Design review of a minibinder against ribonuclease VapC

The target is ribonuclease VapC from Actinomycetes: MNADTSSLVVVDTNVLIAATDRSRTAHDSSLKFLNEDQRRLAVTPQIAREYLAVSTRPASANGFGLSAEAAVANLNQFLLDMELLAEGVGSTSMLAELVVTHATVGKQTHDANVVAVALANGADTVVTSNTRHFARFSDLIAVEELR

The starting binder is: MKRKRRDFDHLYPIKELDEITEKMSLEELEKAYEILSKAVAILEEEEEGESPSATLSYLEASRTVVDLKIKRKKREQ

The predicted pose of the binder on its target:
Amino acid sequence: MNADTSSLVVVDTNVLIAATDRSRTAHDSSLKFLNEDQRRLAVTPQIAREYLAVSTRPASANGFGLSAEAAVANLNQFLLDMELLAEGVGSTSMLAELVVTHATVGKQTHDANVVAVALANGADTVVTSNTRHFARFSDLIAVEELR
Amino acid sequence: MKRKRRDFDHLYPIKELDEITEKMSLEELEKAYEILSKAVAILEEEEEGESPSATLSYLEASRTVVDLKIKRKKREQ
Repeated sequence: MNADTSSLVVVDTNVLIAATDRSRTAHDSSLKFLNEDQRRLAVTPQIAREYLAVSTRPASANGFGLSAEAAVANLNQFLLDMELLAEGVGSTSMLAELVVTHATVGKQTHDANVVAVALANGADTVVTSNTRHFARFSDLIAVEELR
Repeated sequence: MKRKRRDFDHLYPIKELDEITEKMSLEELEKAYEILSKAVAILEEEEEGESPSATLSYLEASRTVVDLKIKRKKREQ
């Protein structure tokens, strides 16, 4: 055990999608990150649901076009090695606070929820290919970009 | 340093497997399941005490796809 391996990092949905979809711009960097990063990697229940939704959506709708069976198989592989963080009273209270304190509206509450679950579980970083969605929370959690 | 995390290099080929297995009959899927199960068991024994290889990971994911499609076809009968 060392300091870097005790850090807990939430991996955003777009990183998981890019790692499994060669057509994504961030494919190579996402796959390299997942294989080589030394920190503890985690996902939230929301990220798991979003992976299933995007991976089964048709390519014409910016999805990956997998069958339900293939999407679940890929998710299961991620969950064998990544922590699945809990949602509960603590993360929900954190979400309500973030909505008020960090000016989140509408669909932005979904990004706030990723941060709330991360903070409630002691994660210190979110890794994403879309830092715009988390930028307003950067005073609370590190936001790392994959390109 | 000892990594326990599996290699994800081979997960992106699952789309091709998905397309192939979608065209397979129940009988063909059941045969594929048996073959994959044997291959996984062999690699699990060979790799015991090591992080799972990319090949083992792909075979495990492939077996899951086949298993779930078998179950779907049986429900649709």

All structures and effects on binding described here are inferred by computation, and none has been measured.

The first candidate carries the binder mutations R6E, F8Y, S57Q and R72N, and the calculation strongly disfavors it. No reliable complex emerges. In the starting design, binder Arg6 and Arg72 form salt bridges with target Asp81 and Glu69, while binder Phe8 rests against target Leu34, Phe78 and Met82. Removing both positive charges and bringing a hydroxyl to a hydrophobic patch are plausible costs. The starting design remains the incumbent.

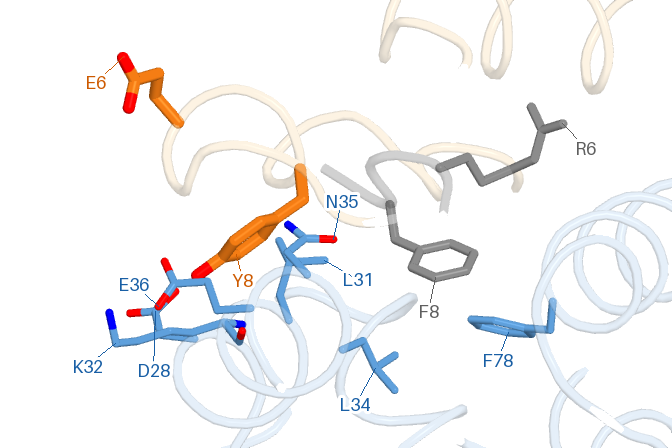
F8Y and R6E are overlaid on the earlier pose with target Leu34, Asn35 and Phe78 (old side chains gray, new ones orange, target residues blue). Each close-up shows one of several predicted models, with close polar atoms joined by dashes; the description keeps to bonds found in a majority of the models.

R3P, R6L, F8W and D18L together are heavily disfavored, leaving the binder's placement uncertain. Proline cannot reproduce the hydrogen bonds from binder Arg3 to the backbone of target Glu36 and Asp37. Nor can leucine side chains replace the binder's Arg6 salt bridge or its Asp18 hydrogen bonds to target Ser67.

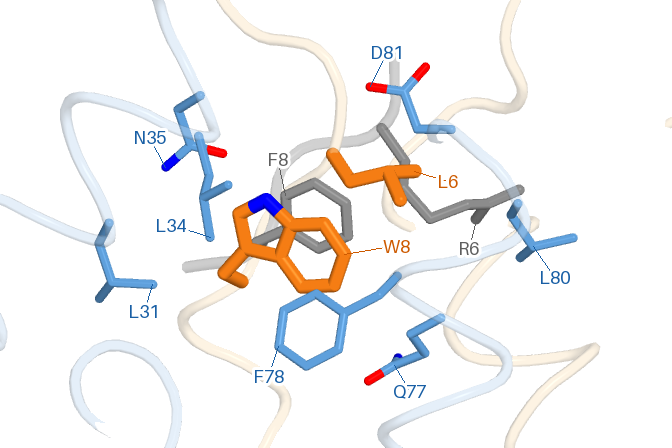
F8W and R6L are shown with target Leu34, Phe78 and Asp81.

The calculation also strongly disfavors K15I, E60D, K69F and R72Y, finding no dependable binding mode. The incumbent's Lys15 hydrogen-bonds to the backbone of target Phe64, and its Lys69 and Arg72 meet target Glu69. Aromatic rings probably complement that carboxylate less well than basic side chains do.

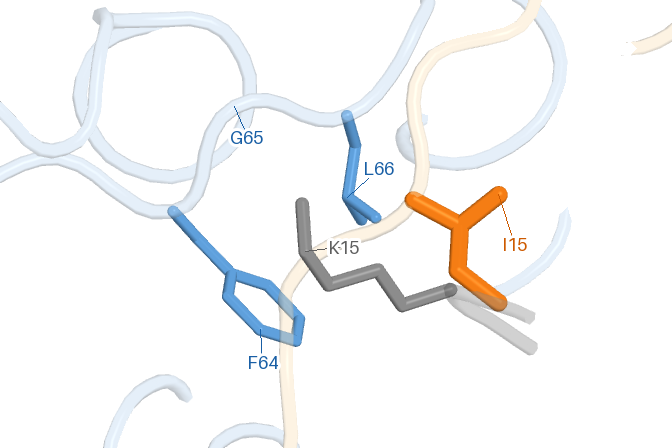
K15I is overlaid on the earlier pose beside target Phe64, Gly65 and Leu66.

A candidate with F8E, L11V, D18G and V65I is sharply disfavored and cannot be placed with confidence. Glutamate would put a charge into the hydrophobic site of binder Phe8. Glycine removes the side chain that bonds to target Ser67 and may loosen the binder's first helix.

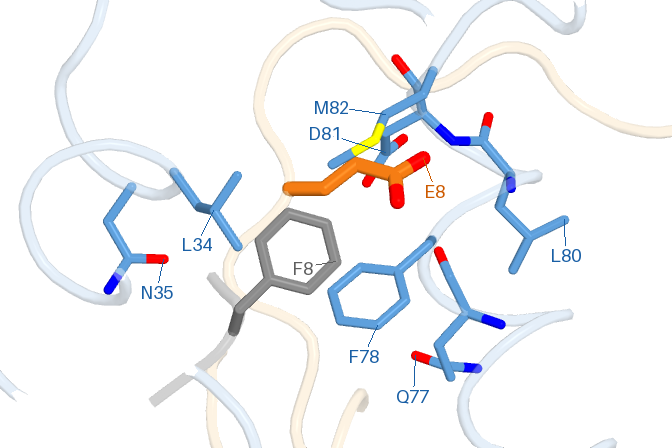
F8E is overlaid on the earlier pose near target Leu34, Phe78 and Met82.

F8A, L11M, I14F and E60F are disfavored as a set, and the binder shifts. Its Ala8 keeps the backbone hydrogen bond to target Asn35 but loses the ring's packing, and its Met11 gives up leucine's contacts with target Thr20, Gln77 and Phe78. Binder Phe14 reaches target Thr20, Asp21 and Phe64, apparently without making up the loss, while binder Phe60 finds no lasting partner.

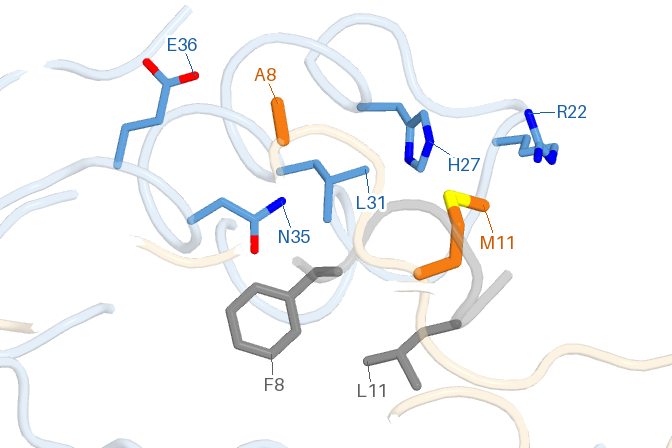
F8A and L11M appear with target Arg22, Leu31 and Asn35, the old binder overlaid on the new pose.

With Y12I, K15V, D18W and K69R, the design is strongly disfavored, and no trustworthy arrangement results. The binder loses the Tyr12 ring that lay against target Arg22, His27 and Leu31, along with the polar side chains that bonded to target Phe64 and Ser67. Either loss could contribute.

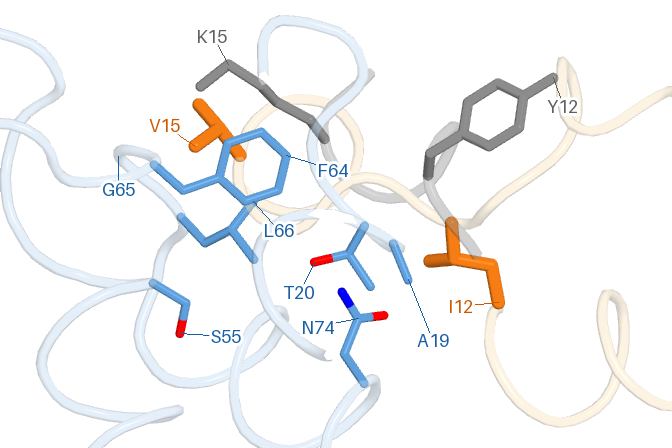
Y12I and K15V are overlaid on the earlier pose with target Thr20, Phe64 and Leu66.

The combination of K2R, F8L, L11A and S57N is favored by the calculation. Binder Leu8, in the loop before the first helix, retains packing with target Leu34 and Phe78 and the backbone bond to target Asn35, so this site does not seem to require a ring. In the third helix, binder Asn57 hydrogen-bonds to target Gln77, which serine only grazed, and binder Glu60 gains a bond to the same amide. These gains may outweigh the packing lost at binder Ala11; binder Arg2 merely brushes target Gln38. All four mutations pass into the new incumbent, with no way to divide the credit.

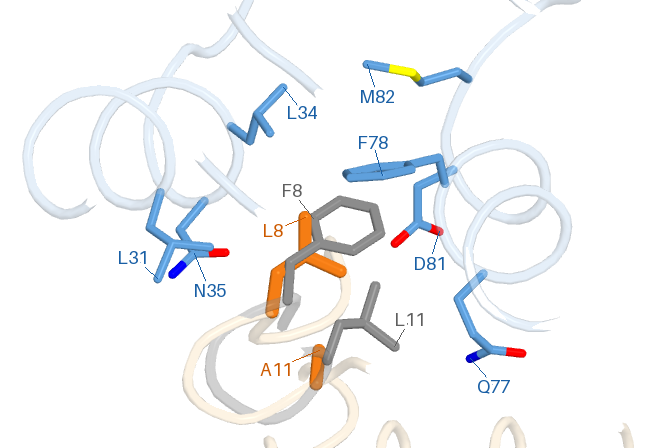
F8L and L11A are shown with target Leu34, Gln77 and Phe78.

Against this incumbent, L8I, I14F, K15P and V65L are heavily disfavored. Binder Ile8 trades target Leu34 for Leu31, while binder Phe14 and Leu65 add contacts with target Arg22 and Glu69, respectively. Binder Pro15 loses lysine's hold on target Gly65 and Leu66 and, lacking a backbone NH, may also disturb the first helix.

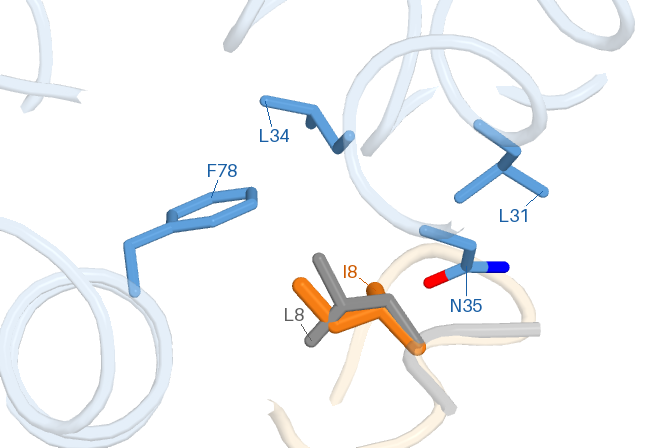
L8I is shown among target Leu31, Leu34, Asn35 and Phe78.

Y12S, L68R, K69N and R72Y yield a strongly disfavored candidate with no settled position on the target. The incumbent's Tyr12 touches target Thr20, and its Leu68, Lys69 and Arg72 gather around target Glu69, the leucine also reaching target Val72. Replacing that whole cluster probably sacrifices both fit and the existing salt bridge.

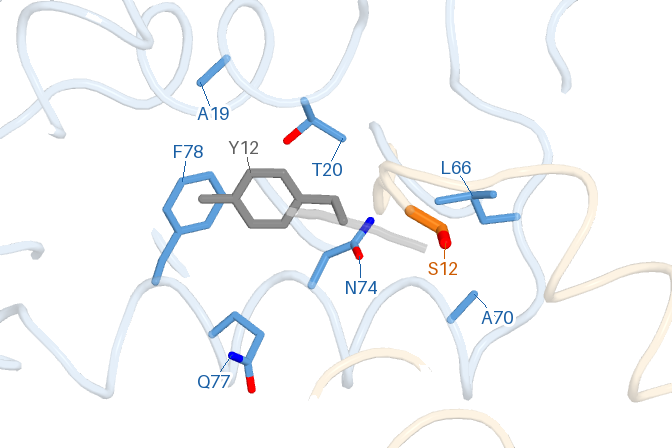
Y12S is overlaid on the earlier pose with target Ala19, Thr20 and Asn74.

Next come K15E, E46R, V65I and K69R, which are disfavored by a wide margin and give no credible complex. Glutamate cannot donate the hydrogen bond that binder Lys15 makes to the backbone of target Gly65. Binder Glu46 has no stable target contact, and the other mutations are conservative, though neither fact clears them.

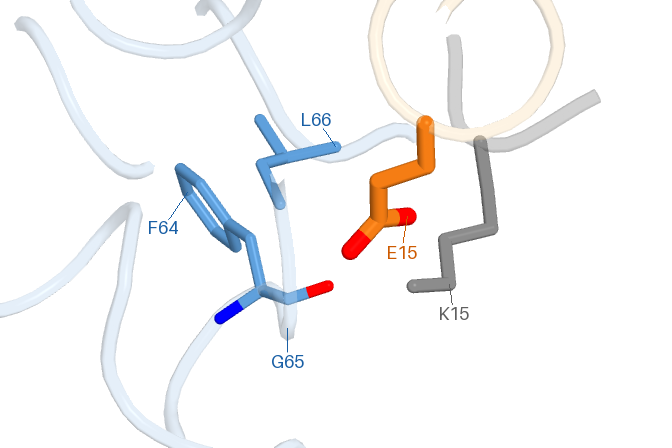
K15E is overlaid on the earlier pose beside target Phe64, Gly65 and Leu66.

H10F, K15I, E16Q and E50K produce a candidate that the calculation favors. Where histidine had no consistent partner, binder Phe10 lies against target Asn74, Gln77 and Phe78. Binder Ile15 gives up the hydrogen bond to target Gly65 but still meets target Leu66, and binder Gln16 and Lys50 stay off the interface. Elsewhere, binder Asp9 gains a salt bridge to target Arg22, while binder Arg5 loses some contacts. Burial of the new ring is a likely explanation, although no variant isolates it. This candidate becomes the incumbent, with all four mutations retained.

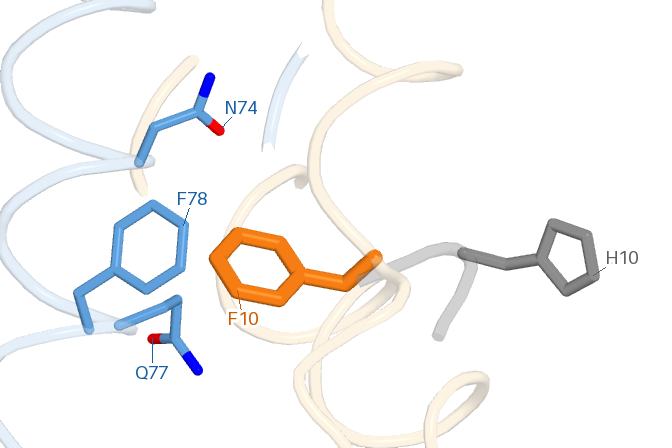
H10F is shown with target Asn74, Gln77 and Phe78.

The calculation sharply disfavors I14W, I15V, A61L and R72F, and the binding geometry is unresolved. Binder Ile14 sits against target Ala70 and Asn74, and binder Ala61 against target Gln77, so larger side chains may crowd this target helix. R72F also removes the charge paired with target Glu69.

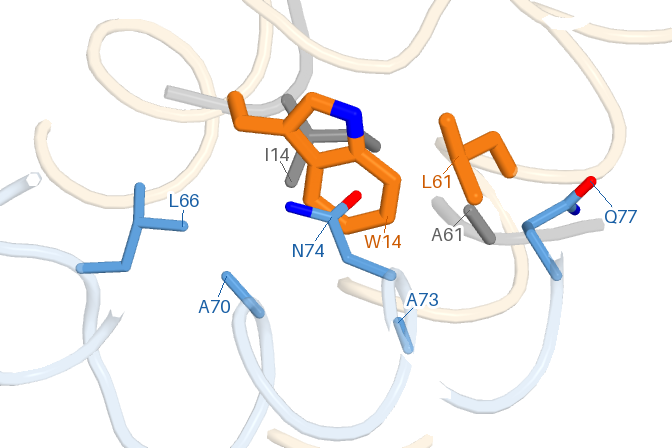
I14W and A61L are shown with target Ala70, Asn74 and Gln77.

A candidate bearing R6L, P13A, I15V and N57D is strongly disfavored. Binder Leu6 makes a backbone bond to target Asn35 in place of arginine's salt bridge and backbone bond to target Asp81, and binder Asp57 loses the hydrogen bond to target Gln77. Binder Val15 touches target Phe64 and Leu66, and binder Pro13 had little contact to lose, which makes the polar losses the likelier cause.

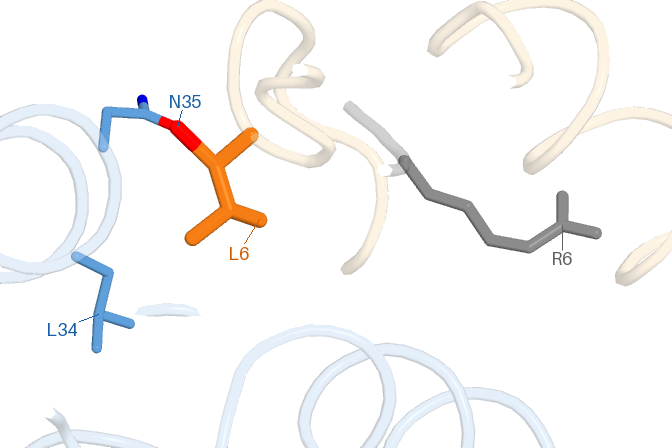
R6L appears with target Leu34 and Asn35, the old binder overlaid on the new pose.

Taken together, F10Y, A11L, I15D and S51E are heavily disfavored. Binder Tyr10 hydrogen-bonds to target Gln77 but leaves target Asn74 and Phe78, which binder Leu11 now covers, suggesting competition for one surface. Binder Asp15 exchanges target Leu66 for Phe64 and a salt bridge to target Arg22; binder Glu51 stays unengaged. The binder's loop also loses hydrogen bonds to target Asp81 and Asn35, which may outweigh the new interactions.

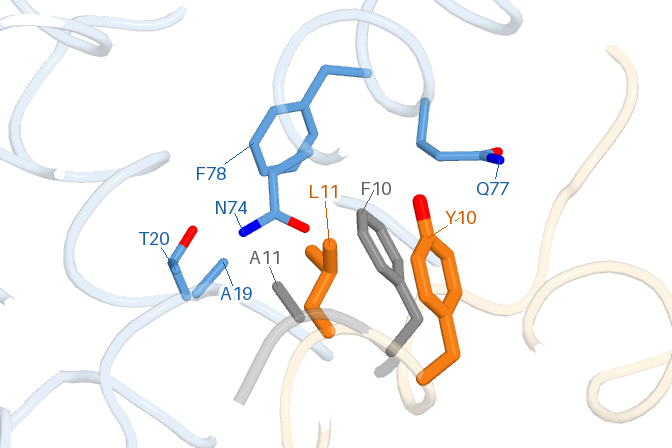
A11L and F10Y are shown with target Thr20, Asn74, Gln77 and Phe78.

For A11T, I14V, T64Y and L68N, the result is a strongly disfavored design. Binder Thr11 and Val14 keep their predecessors' partners, and binder Tyr64 picks up target Val72 as binder Asn68 releases it. These modest changes do not explain so large a drop, though the binder also loses hydrogen bonds from Asp7 to target Asn35 and from the Tyr12 backbone to target Thr20.

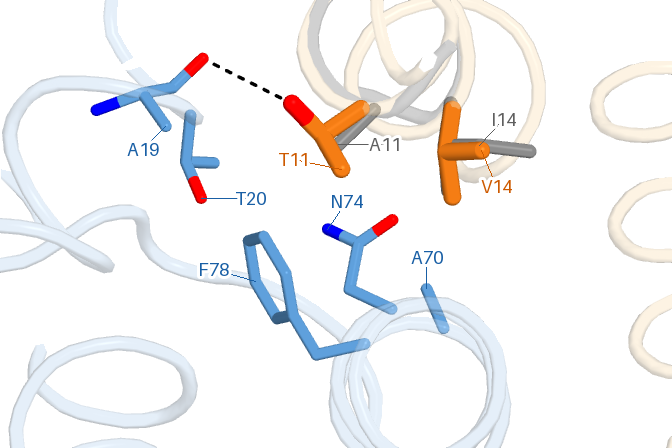
A11T and I14V are shown with target Thr20, Ala70 and Asn74.

L8E, F10Y, E60D and K69L are disfavored by a large margin, with no convincing pose. The mutations bring a charge and a hydroxyl to the binder positions covering target Phe78, where burying polar groups is probably costly. The shorter binder Asp60 may also fail to reach target Gln77.

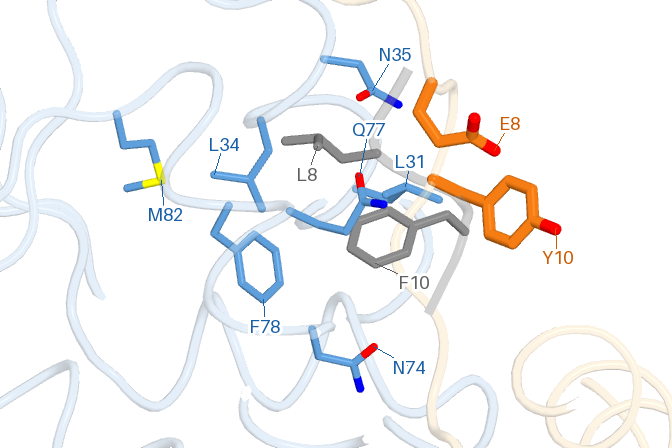
F10Y and L8E are shown with target Leu34, Asn74 and Phe78.

The calculation strongly disfavors D7K, D9G, I20A and K69L and cannot place the binder reliably. The two binder aspartates had supplied a hydrogen bond to target Asn35 and a salt bridge to target Arg22, and binder Lys69 lay beside target Glu69. Binder Ile20 is outside the interface, so any effect there would presumably act through the fold.

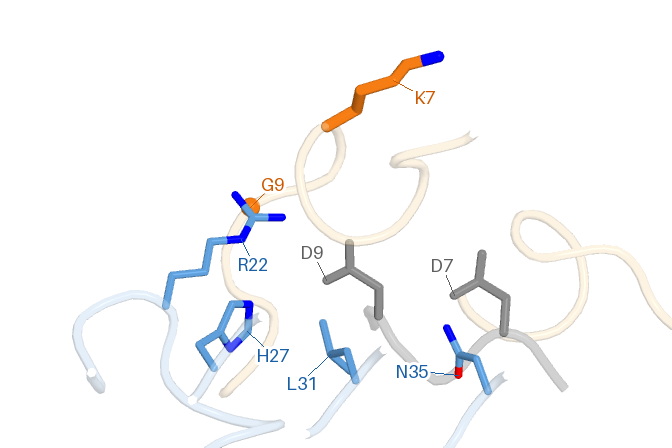
D9G and D7K are overlaid on the earlier pose with target Arg22, Leu31 and Asn35.

The best design overall carries K2R, F8L, H10F, L11A, K15I, E16Q, E50K and S57N, and the calculation strongly favors it over the start. Its sequence is: MRRKRRDLDFAYPIIQLDEITEKMSLEELEKAYEILSKAVAILEEEEEGKSPSATLNYLEASRTVVDLKIKRKKREQ

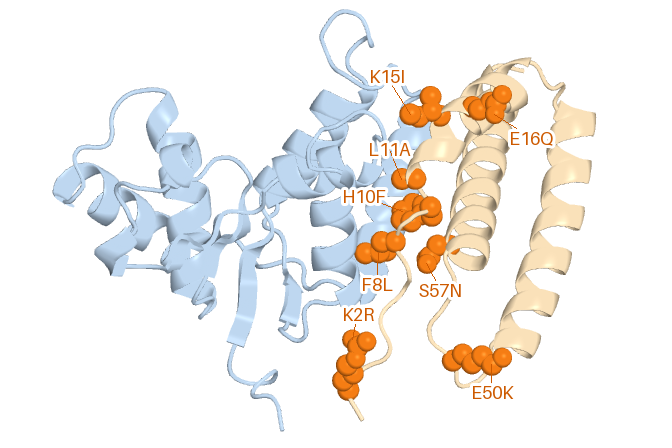
The final complex shows the target in pale blue and the binder in pale orange, with side chains changed from the start as orange spheres.

The predictions favor a binder that covers the surface around target Phe78 with hydrophobic side chains: leucine at binder position 8, also reaching target Leu34, and phenylalanine at 10, beside a small alanine at 11. Isoleucines at binder positions 14 and 15 extend the packing to target Ala70, Asn74 and Leu66. Along the third helix, binder Ala61, Thr64, Val65 and Leu68 fit against the target helix running from Glu69 to Gln77.

Around that packing, the predictions favor matched polar partners. Binder Arg6, Asp9 and Arg72 pair with target Asp81, Arg22 and Glu69, respectively. Hydrogen bonds run from binder Arg5 to the target backbone at Asp37 and Arg39, from binder Asp7 to target Asn35, from binder Asp18 to target Ser67, and from binder Asn57 and Glu60 to target Gln77.

The predictions argue against replacing binder Arg6, Asp18, Lys69 or Arg72, and against glutamate at binder position 8, tyrosine at 10, aromatic rings at 14, and proline or an acid at 15. Because every candidate changes several residues at once, each of these preferences is an inference from combinations.